Antibody recognition of a DUF5659 domain-containing protein from unclassified Synechococcales

Target sequence: MALSDEELLAYASAWGFRCEADALGIMEIYPPRDSEADWKMMQRGDRWVLFAHGEPQLNFYLDDVLKFLKQRRSA

Starting antibody Fv, with each chain numbered sequentially: VH: EVQLLESGGGLVQPGGSLRLSCAASGFTFSSSDMSWVRQAPGKGLEWVSAISHNSDFIYYADSVKGRFTISRDNSKNTLYLQMNSLRAEDTAVYYCAKPGGSPFILDFWGQGTLVTVSS VL: DIVMTQSPDSLAVSLGERATINCKSSQSFLPSDLLELALAWYQQKPGQPPKLLIYWASTRASGVPDRFSGSGSGTDFTLTISSLQAEDVAVYYCQQIRISQNTFGQGTKVEIK

Here is the predicted structure of the unmutated complex.
């Protein structure tokens, strides 16, 4: 089954991550509001970019993002 | 099954040019990112360049920026590396490679083509 | 820039014994709990192209035997072959991935003692 961006964001929201869109509709995923983690994911074309310390660090495919979030979800 | 076959290697003088090709089959080429990785004789691996499936993202190692150009023709299932201003340190086996599940993590590799830059 | 240093450069191990290969990054560009996402291991047998073994520091690629495992955190990572087999004679490379650059370690040659 192919995972869509909309399905990814639904999982992310259900798992407690913050999902936001900018003015152009570009989606971002942040750690939960009470987390001390310093990362975000930003949609870039057909990639998601992991940012840390304010800098782009890694490219993820959509399924990578799901795996990353699943490993870091709160119980 | 994924198959990647490099060609176009050979002997060239310093300052010369070569164009490498990688013929791809067994997967949807137009949906896959691609990379070139090289290995000098008796030495380790060095990543060279990468290109996204639609050519929107192109990356080069600092050692080749300005001299090498990666490109692709999705209608021909072929990846290219144009190498200009070749130097002796560019002597290596050049591998075509693709990721499977994560960008830059290279699951599939060709057999390589040898480029020798020598006077 | 980041340098990936493997140790040892060469290792001789008896059949059935444990082989341990270390990989160290010269710098951290991610929080320590995220650096594992940027680390992969490859095997290259004589006359063959490299083969992916481990990604995300500890996840085995498809078809890789259970005797291969990866571990580590921060800037220090380890590939372990729990019971060396004859077909494991190869050079092993770690790789650190960044958004625009990738760096391989210099390689560790594993031989039968």
């Amino acid at each position: 089954m192919a995972l869509s961006d909309e399905e990814l964001l639904a999982y992310a929201s259900a798992w407690g991550f913050r999902c936001e869109a900018d003015a152009l509709g570009i989606m971002e995923i942040y750690p939960p509001r009470d987390s001390e983690a310093d990362w975000k994911m930003m949609q870039r074309g057909d990639r998601w970019v992991l940012f840390a310390h304010g800098e782009p660090q890694l490219n993820f495919y959509l399924d990578d993002v799901l795996k990353f979030l699943k490993q870091r979800r709160s119980a | 099954e994924v198959q990647l076959l490099e060609s176009g290697g050979g002997l060239v003088q310093p300052g010369g040019s070569l164009r490498l090709s990688c013929a791809a089959s067994g997967f949807t080429f137009s949906s896959s990112d691609m990379s070139w990785v090289r290995q000098a004789p008796g030495k380790g691996l060095e990543w060279v360049s990468a290109i996204s499936h639609n050519s929107d993202f192109i990356y080069y190692a600092d050692s080749v920026k300005g001299r090498f150009t990666i490109s692709r023709d999705n209608s021909k299932n072929t990846l290219y590396l144009q190498m200009n201003s070749l130097r002796a340190e560019d002597t290596a086996v050049y591998y075509c490679a693709k990721p499977g599940g994560s960008p830059f993590i290279l699951d599939f590799w060709g057999q390589g083509t040898l480029v020798t830059v020598s006077s | 820039d980041i340098v990936m240093t493997q140790s040892p450069d060469s290792l001789a191990v008896s059949l059935g014994e444990r082989a341990t290969i270390n990989c160290k990054s010269s710098q951290s560009f991610l929080p320590s709990d995220l650096l594992e996402l940027a680390l992969a291991w490859y095997q290259q047998k004589p006359g063959q192209p490299p083969k992916l073994l481990i990604y995300w520091a500890s996840t085995r690629a498809s078809g890789v035997p259970d005797r291969f495992s990866g571990s580590g955190s921060g800037t220090d990572f380890t590939l372990t072959i729990s019971s060396l087999q004859a077909e494991d004679v190869a050079v092993y490379y770690c790789q650190q991935i960044r958004i625009s650059q990738n760096t391989f370690g210099q390689g560790t040659k594993v031989e039968i003692k």

All structures, and all gains, losses and unchanged results, are computed estimates rather than measurements.

Trial 1. Heavy-chain Asp33Trp + light-chain Trp56Asn gives a large predicted loss. In the template, the best design so far, Asp33 (CDR-H1) forms a salt bridge with target Arg47 and a hydrogen bond to target Tyr61. Trp56 (CDR-L2) lies against target Phe60, Asp64, Lys67 and Phe68. The mutant lacks both the charge and the broad ring, and cannot be placed reliably.

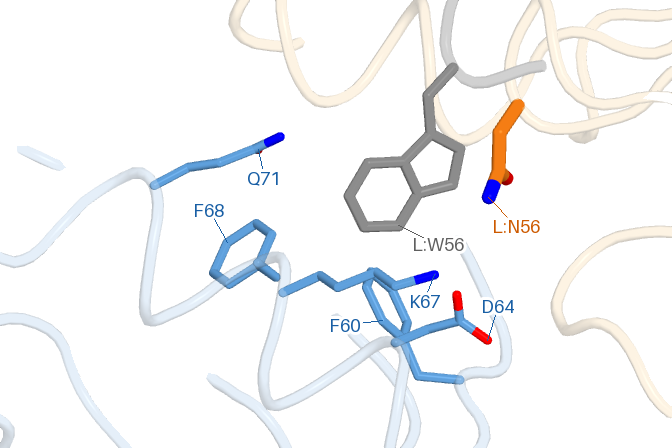
Light-chain Trp56Asn near target Phe60, Lys67 and Phe68, with the old side chain gray, the new one orange and target residues blue. Throughout, dashed lines are the polar contacts of just the one model drawn; only those that persist from model to model count as bonds in the text.

Trial 2. With heavy-chain Pro103Leu + light-chain Pro31Ser, computed binding goes down. Pro103 (CDR-H3) rests on target Asn59, Phe60 and Tyr61, whereas leucine reaches only Asn59. Ser31 (CDR-L1) gives up proline's contact with target His53. Removing the prolines may also loosen both loops.

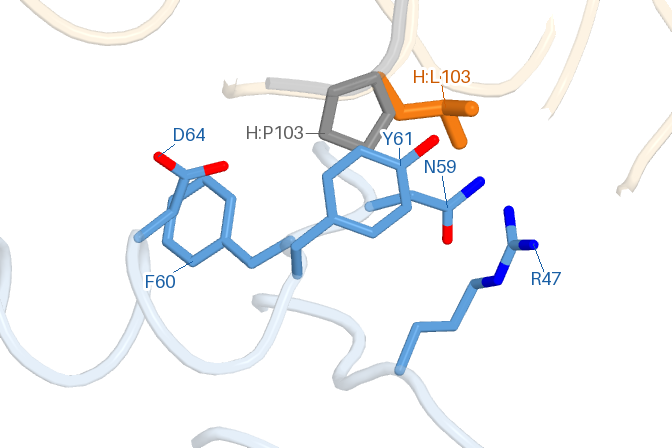
Heavy-chain Pro103Leu beside target Asn59, Phe60 and Tyr61.

Trial 3. Light-chain Leu30Phe + Arg98Gln brings a predicted loss. Phenylalanine covers target Gln57 and Leu58 as leucine did, and position 98 (CDR-L3) remains peripheral. Light-chain Tyr55 loses its hydrogen bond to target Lys67, but the local contacts offer no clear explanation.

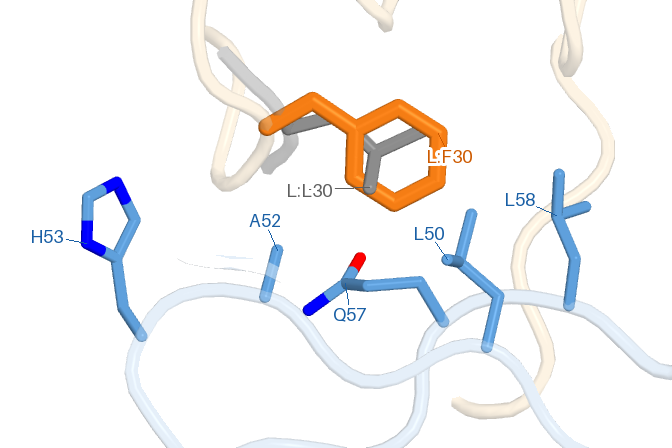
Light-chain Leu30Phe beside target Gln57 and Leu58.

Trial 4. Heavy-chain Asp33Pro + light-chain Ile99Tyr sends computed binding sharply down, leaving no dependable model of the complex. Ile99 (CDR-L3) normally fits against target Val49, Pro56, Gln57 and Asn59, with a backbone-to-backbone hydrogen bond to Gln57. Tyrosine may be too bulky here, while proline cannot supply Asp33's salt bridge.

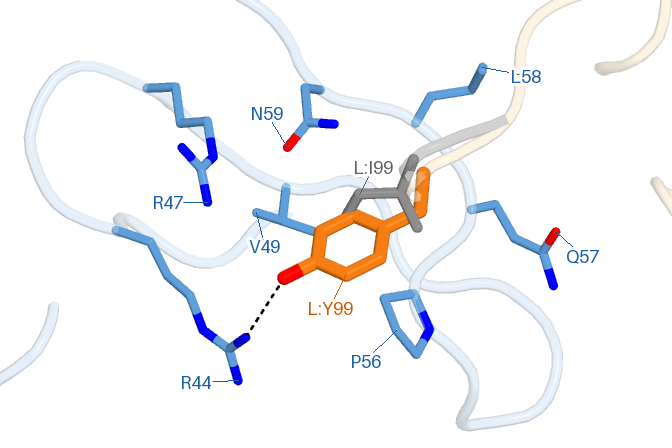
Light-chain Ile99Tyr with target Val49, Pro56, Gln57 and Asn59.

Trial 5. Heavy-chain Asp33Pro + Pro103Leu produces a large predicted loss, and the binding geometry is uncertain. Both original residues contact target Tyr61. Pro103Leu accompanied a milder decline in trial 2, which suggests that removing Asp33 adds substantial damage.

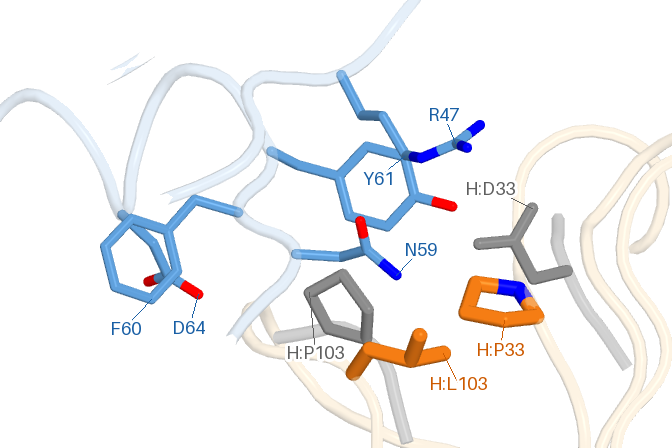
Heavy-chain Asp33Pro + Pro103Leu around target Arg47, Phe60 and Tyr61.

Trial 6. For heavy-chain Asp33Phe + light-chain Asp33Asn, computed binding falls steeply, again without a trustworthy placement. The light-chain aspartate bonds to target Arg72 through its backbone, which asparagine could also do. The heavy-chain mutation is the likelier cause, since phenylalanine cannot pair with the charge of target Arg47.

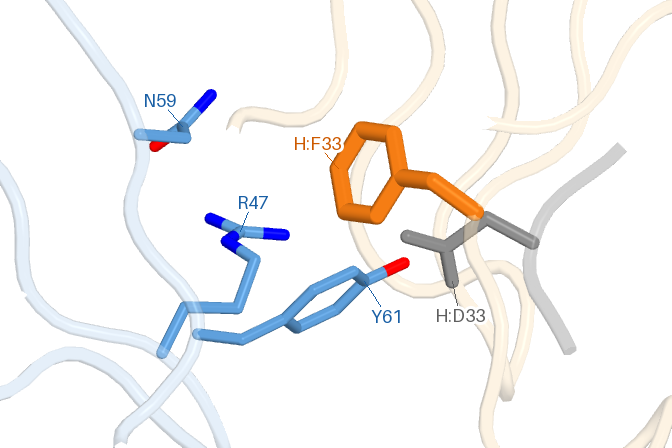
Heavy-chain Asp33Phe near target Arg47, Asn59 and Tyr61.

Trial 7. Heavy-chain Phe104His + light-chain Thr59Asp gives a predicted gain. Thr59 (CDR-L2) has no lasting contact with the target, but aspartate forms a salt bridge with Lys67 on the target's helix. Heavy-chain residue 104 only grazes target Asn59 before and after. The new charge pair is the plausible, though not isolated, cause. Both mutations enter the template.

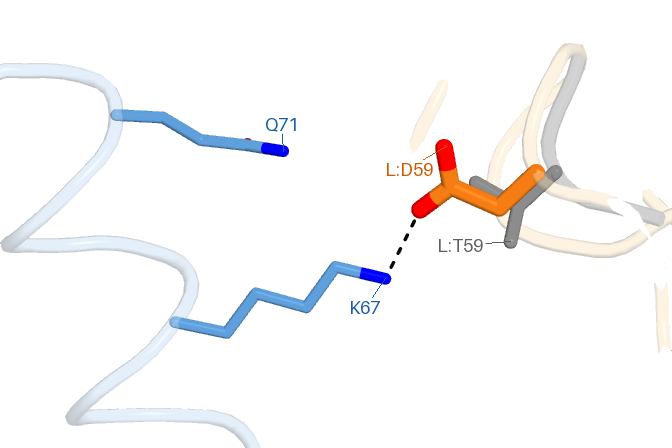
Light-chain Thr59Asp beside target Lys67 and Gln71.

Trial 8. Heavy-chain Pro99Asp + light-chain Trp56Asn causes a large predicted loss. Asp99 gains a backbone hydrogen bond to target Tyr61, which proline merely brushed, but Asn56 abandons all of tryptophan's packing. Heavy-chain Asp33 and Ser102 also lose their hydrogen bonds to target Tyr61 and Asp64, respectively. A small amide probably cannot replace an indole spread across aromatic and aliphatic surfaces.

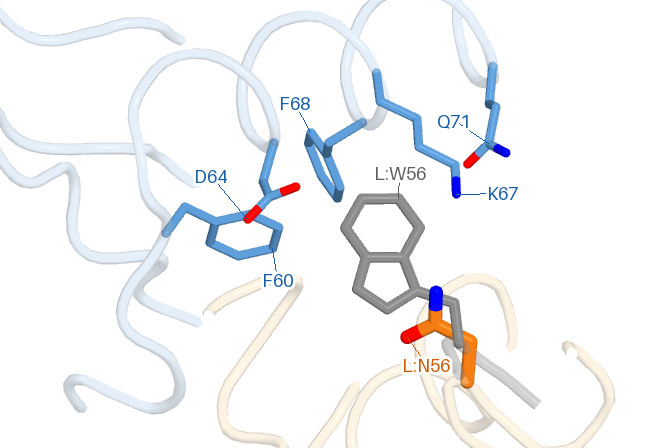
Light-chain Trp56Asn with target Phe60, Asp64, Lys67 and Phe68.

Trial 9. With light-chain Leu37Ile + Ser100Gly, computed binding goes up. In the current template, Leu37 (CDR-L1) packs against target Phe68, whereas isoleucine also reaches target Leu58 and Phe60. Its different branching seems to suit this hydrophobic patch. Neither serine nor glycine at 100 engages the target steadily, although an effect on loop shape is possible. The template takes both mutations.

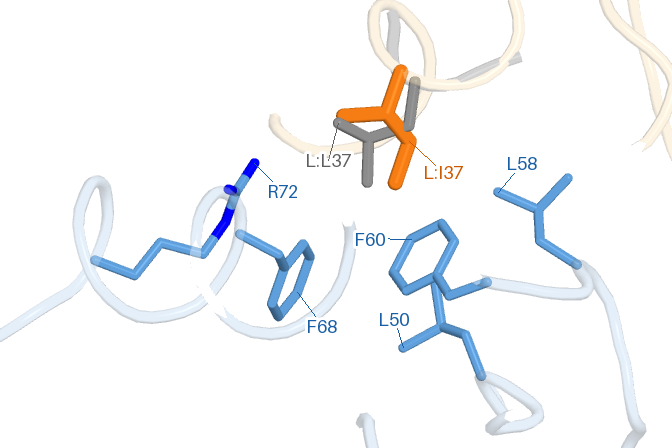
Light-chain Leu37Ile among target Leu58, Phe60 and Phe68.

Trial 10. Heavy-chain Pro99Val + Pro103Met leads to a predicted loss. Val99 stays marginal, while Met103 preserves proline's packing and adds a backbone hydrogen bond to target Asp64. Farther away, light-chain Phe29 loses packing with target Gln57, and light-chain Leu34 with target Trp39 and Arg72. The prolines may therefore matter for loop shape and overall seating.

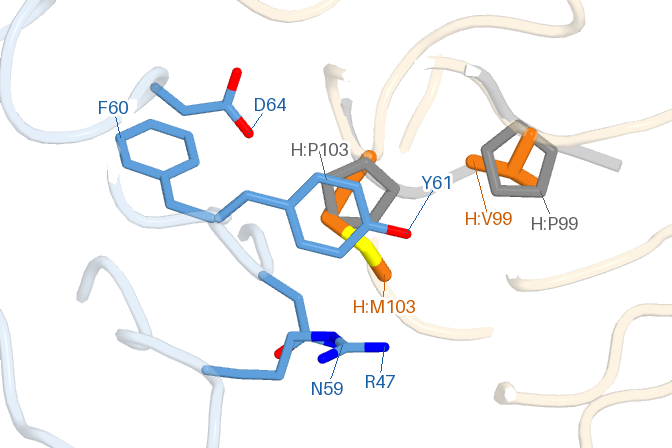
Heavy-chain Pro99Val + Pro103Met near target Asn59, Phe60, Tyr61 and Asp64.

Trial 11. Heavy-chain Asp33Ser + Ser52Arg drives computed binding far down. Ser33 retains a hydrogen bond to target Arg47 but loses the salt bridge and the bond to target Tyr61. Arg52 (CDR-H2) pairs with target Asp46, yet brings positive charge close to Arg47, which Ser52 only skimmed. Exchanging attraction for repulsion at Arg47 probably outweighs the new pairing.

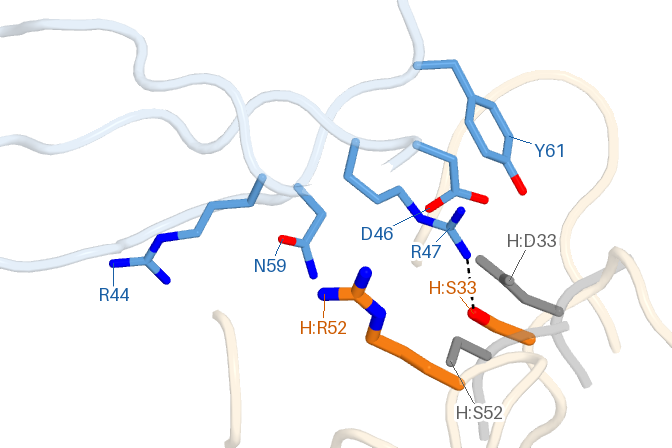
Heavy-chain Asp33Ser + Ser52Arg beside target Asp46, Arg47 and Tyr61.

Trial 12. Heavy-chain Asp33His + light-chain Leu34Ser yields a large predicted loss and no credible bound arrangement. Histidine lacks aspartate's negative charge, and serine is too small and polar to reproduce Leu34's packing on target Trp39, Phe68 and Arg72. Either mutation could be responsible.

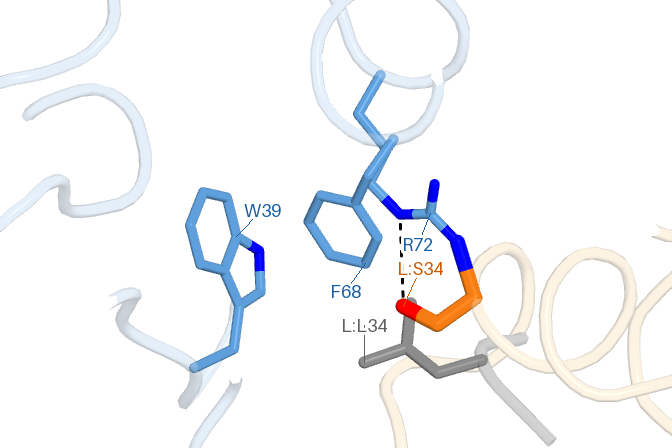
Light-chain Leu34Ser near target Trp39, Phe68 and Arg72.

Trial 13. Computed binding drops markedly with heavy-chain Pro103Thr + light-chain Arg98His. His98 keeps arginine's hydrogen bond to target Gln57 and adds packing there. Thr103, however, makes only glancing contact with target Tyr61 and Asp64, surrendering proline's seat on Asn59, Phe60 and Tyr61. This points to position 103 as the likelier source.

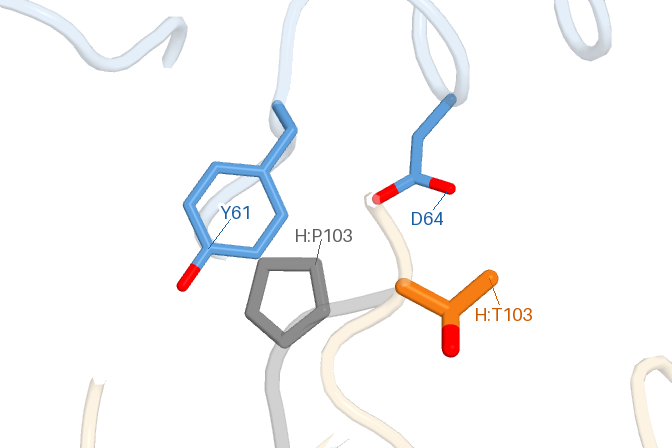
Heavy-chain Pro103Thr near target Tyr61 and Asp64, with the old binder laid onto the new pose.

Trial 14. Heavy-chain Ser102Asp + light-chain Ile97Val results in a predicted loss. Ser102 (CDR-H3) hydrogen-bonds to target Asp64, whereas aspartate sets one negative charge beside another. Val97 maintains isoleucine's contact with target Leu58, so repulsion in place of a hydrogen bond is the simplest interpretation.

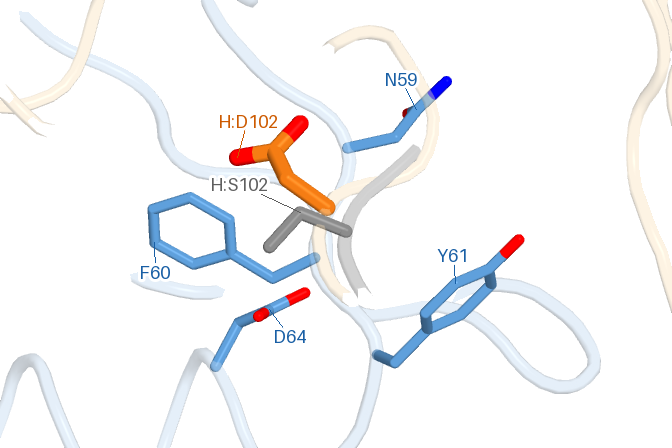
Heavy-chain Ser102Asp beside target Tyr61 and Asp64.

Trial 15. Heavy-chain Ser52Asn + light-chain Arg98Lys raises computed binding. Asn52 gains a hydrogen bond to target Asp46 without placing a positive charge near target Arg47. Lys98 relinquishes arginine's hydrogen bond to target Gln57, and heavy-chain Asp33 now lies near the like-charged Asp46. The neutral amide may outweigh these drawbacks, though its contribution is not isolated. Both mutations join the template.

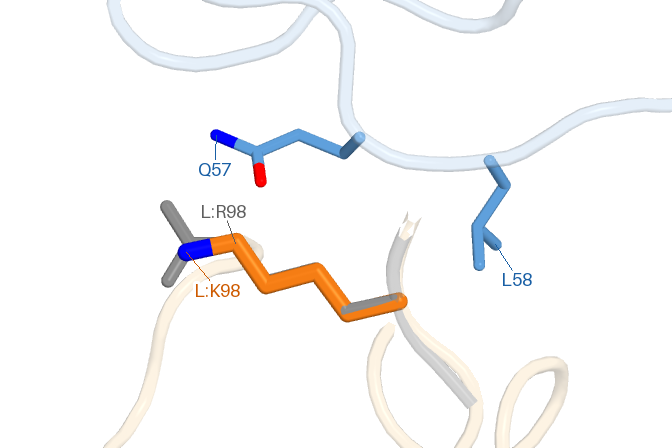
Light-chain Arg98Lys beside target Gln57 and Leu58.

Trial 16. Heavy-chain Asn52His + light-chain Ile99Gly gives a large predicted loss. His52 bonds to target Asn59 instead of Asp46. Gly99 keeps the backbone bond to target Gln57 but forfeits isoleucine's packing along the strand from Pro56 to Asn59, and heavy-chain Asp33 loses hold of target Tyr61. The backbone bond alone appears insufficient at position 99.

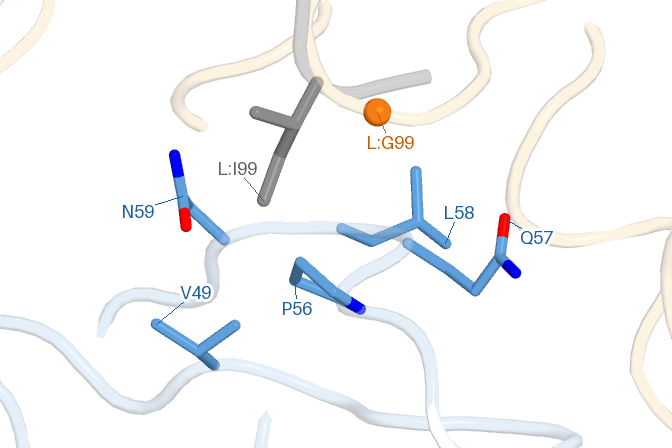
Light-chain Ile99Gly along target Pro56, Gln57, Leu58 and Asn59.

Trial 17. With light-chain Leu30Pro + Leu34Phe, computed binding goes down. Pro30 loses leucine's packing on target Gln57 and Leu58, and neighboring light-chain Phe29 loses both packing and its backbone bond to Gln57. Phe34 keeps target Trp39 and Phe68, exchanging Arg72 for Leu50 and Ala52. Proline may distort CDR-L1 more than the larger ring can compensate.

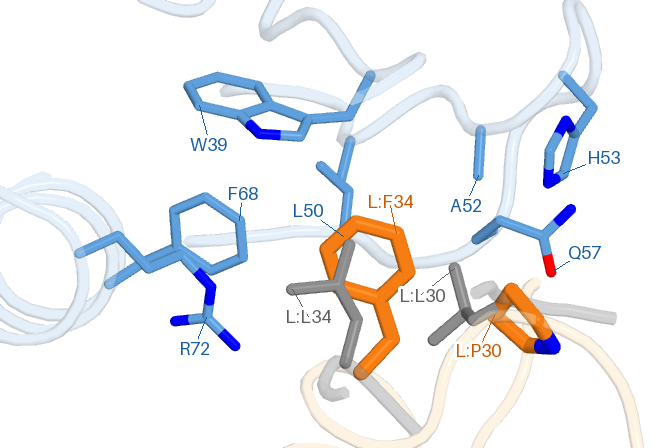
Light-chain Leu30Pro + Leu34Phe near target Trp39, Leu50, Ala52, Gln57 and Phe68.

The best design is the template from trial 15, carrying heavy-chain Ser52Asn + Phe104His and light-chain Leu37Ile + Thr59Asp + Arg98Lys + Ser100Gly. It shows a large predicted gain over the start. Its interface is modelled with confidence and includes a hydrogen bond from heavy-chain His104 to target Asn59.

Final sequence: VH: EVQLLESGGGLVQPGGSLRLSCAASGFTFSSSDMSWVRQAPGKGLEWVSAINHNSDFIYYADSVKGRFTISRDNSKNTLYLQMNSLRAEDTAVYYCAKPGGSPHILDFWGQGTLVTVSS VL: DIVMTQSPDSLAVSLGERATINCKSSQSFLPSDLLEIALAWYQQKPGQPPKLLIYWASDRASGVPDRFSGSGSGTDFTLTISSLQAEDVAVYYCQQIKIGQNTFGQGTKVEIK

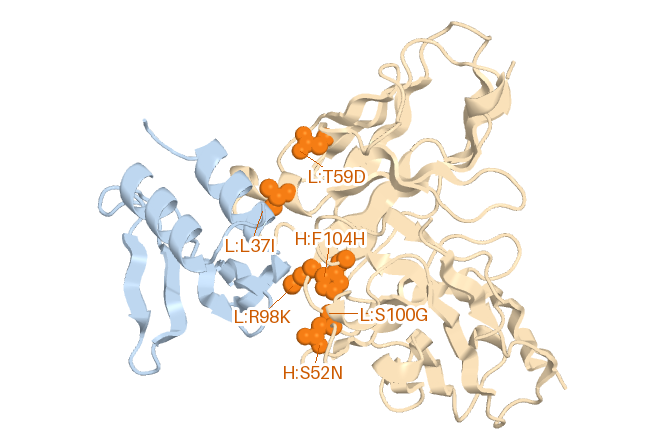
The final complex, with the target pale blue, the binder pale orange and side chains that differ from the start as orange spheres.

Against this target, the predictions favor close nonpolar packing flanked by matched polar groups, although every positional preference is inferred from paired mutations. The target's Pro56–Tyr61 strand and Phe68-bearing helix call for aliphatic side chains at light-chain Leu30, Leu34, Ile37 and Ile99, a broad aromatic ring at light-chain Trp56, and a compact proline at heavy-chain 103. Light-chain Phe29 and Ile99 also secure target Gln57 through backbone hydrogen bonds.

Around this core, the predictions favor aspartate at heavy-chain 33 for target Arg47 and Tyr61, and at light-chain 59 for target Lys67. Target Asp46 and Asp64 are best met by neutral hydrogen-bond donors, heavy-chain Asn52 and Ser102. The changes to avoid are replacing heavy-chain Asp33 or the CDR-H3 prolines, stripping the bulk from light-chain Trp56, Leu34 or Ile99, and placing positive charge beside target Arg47 or negative charge beside target Asp64.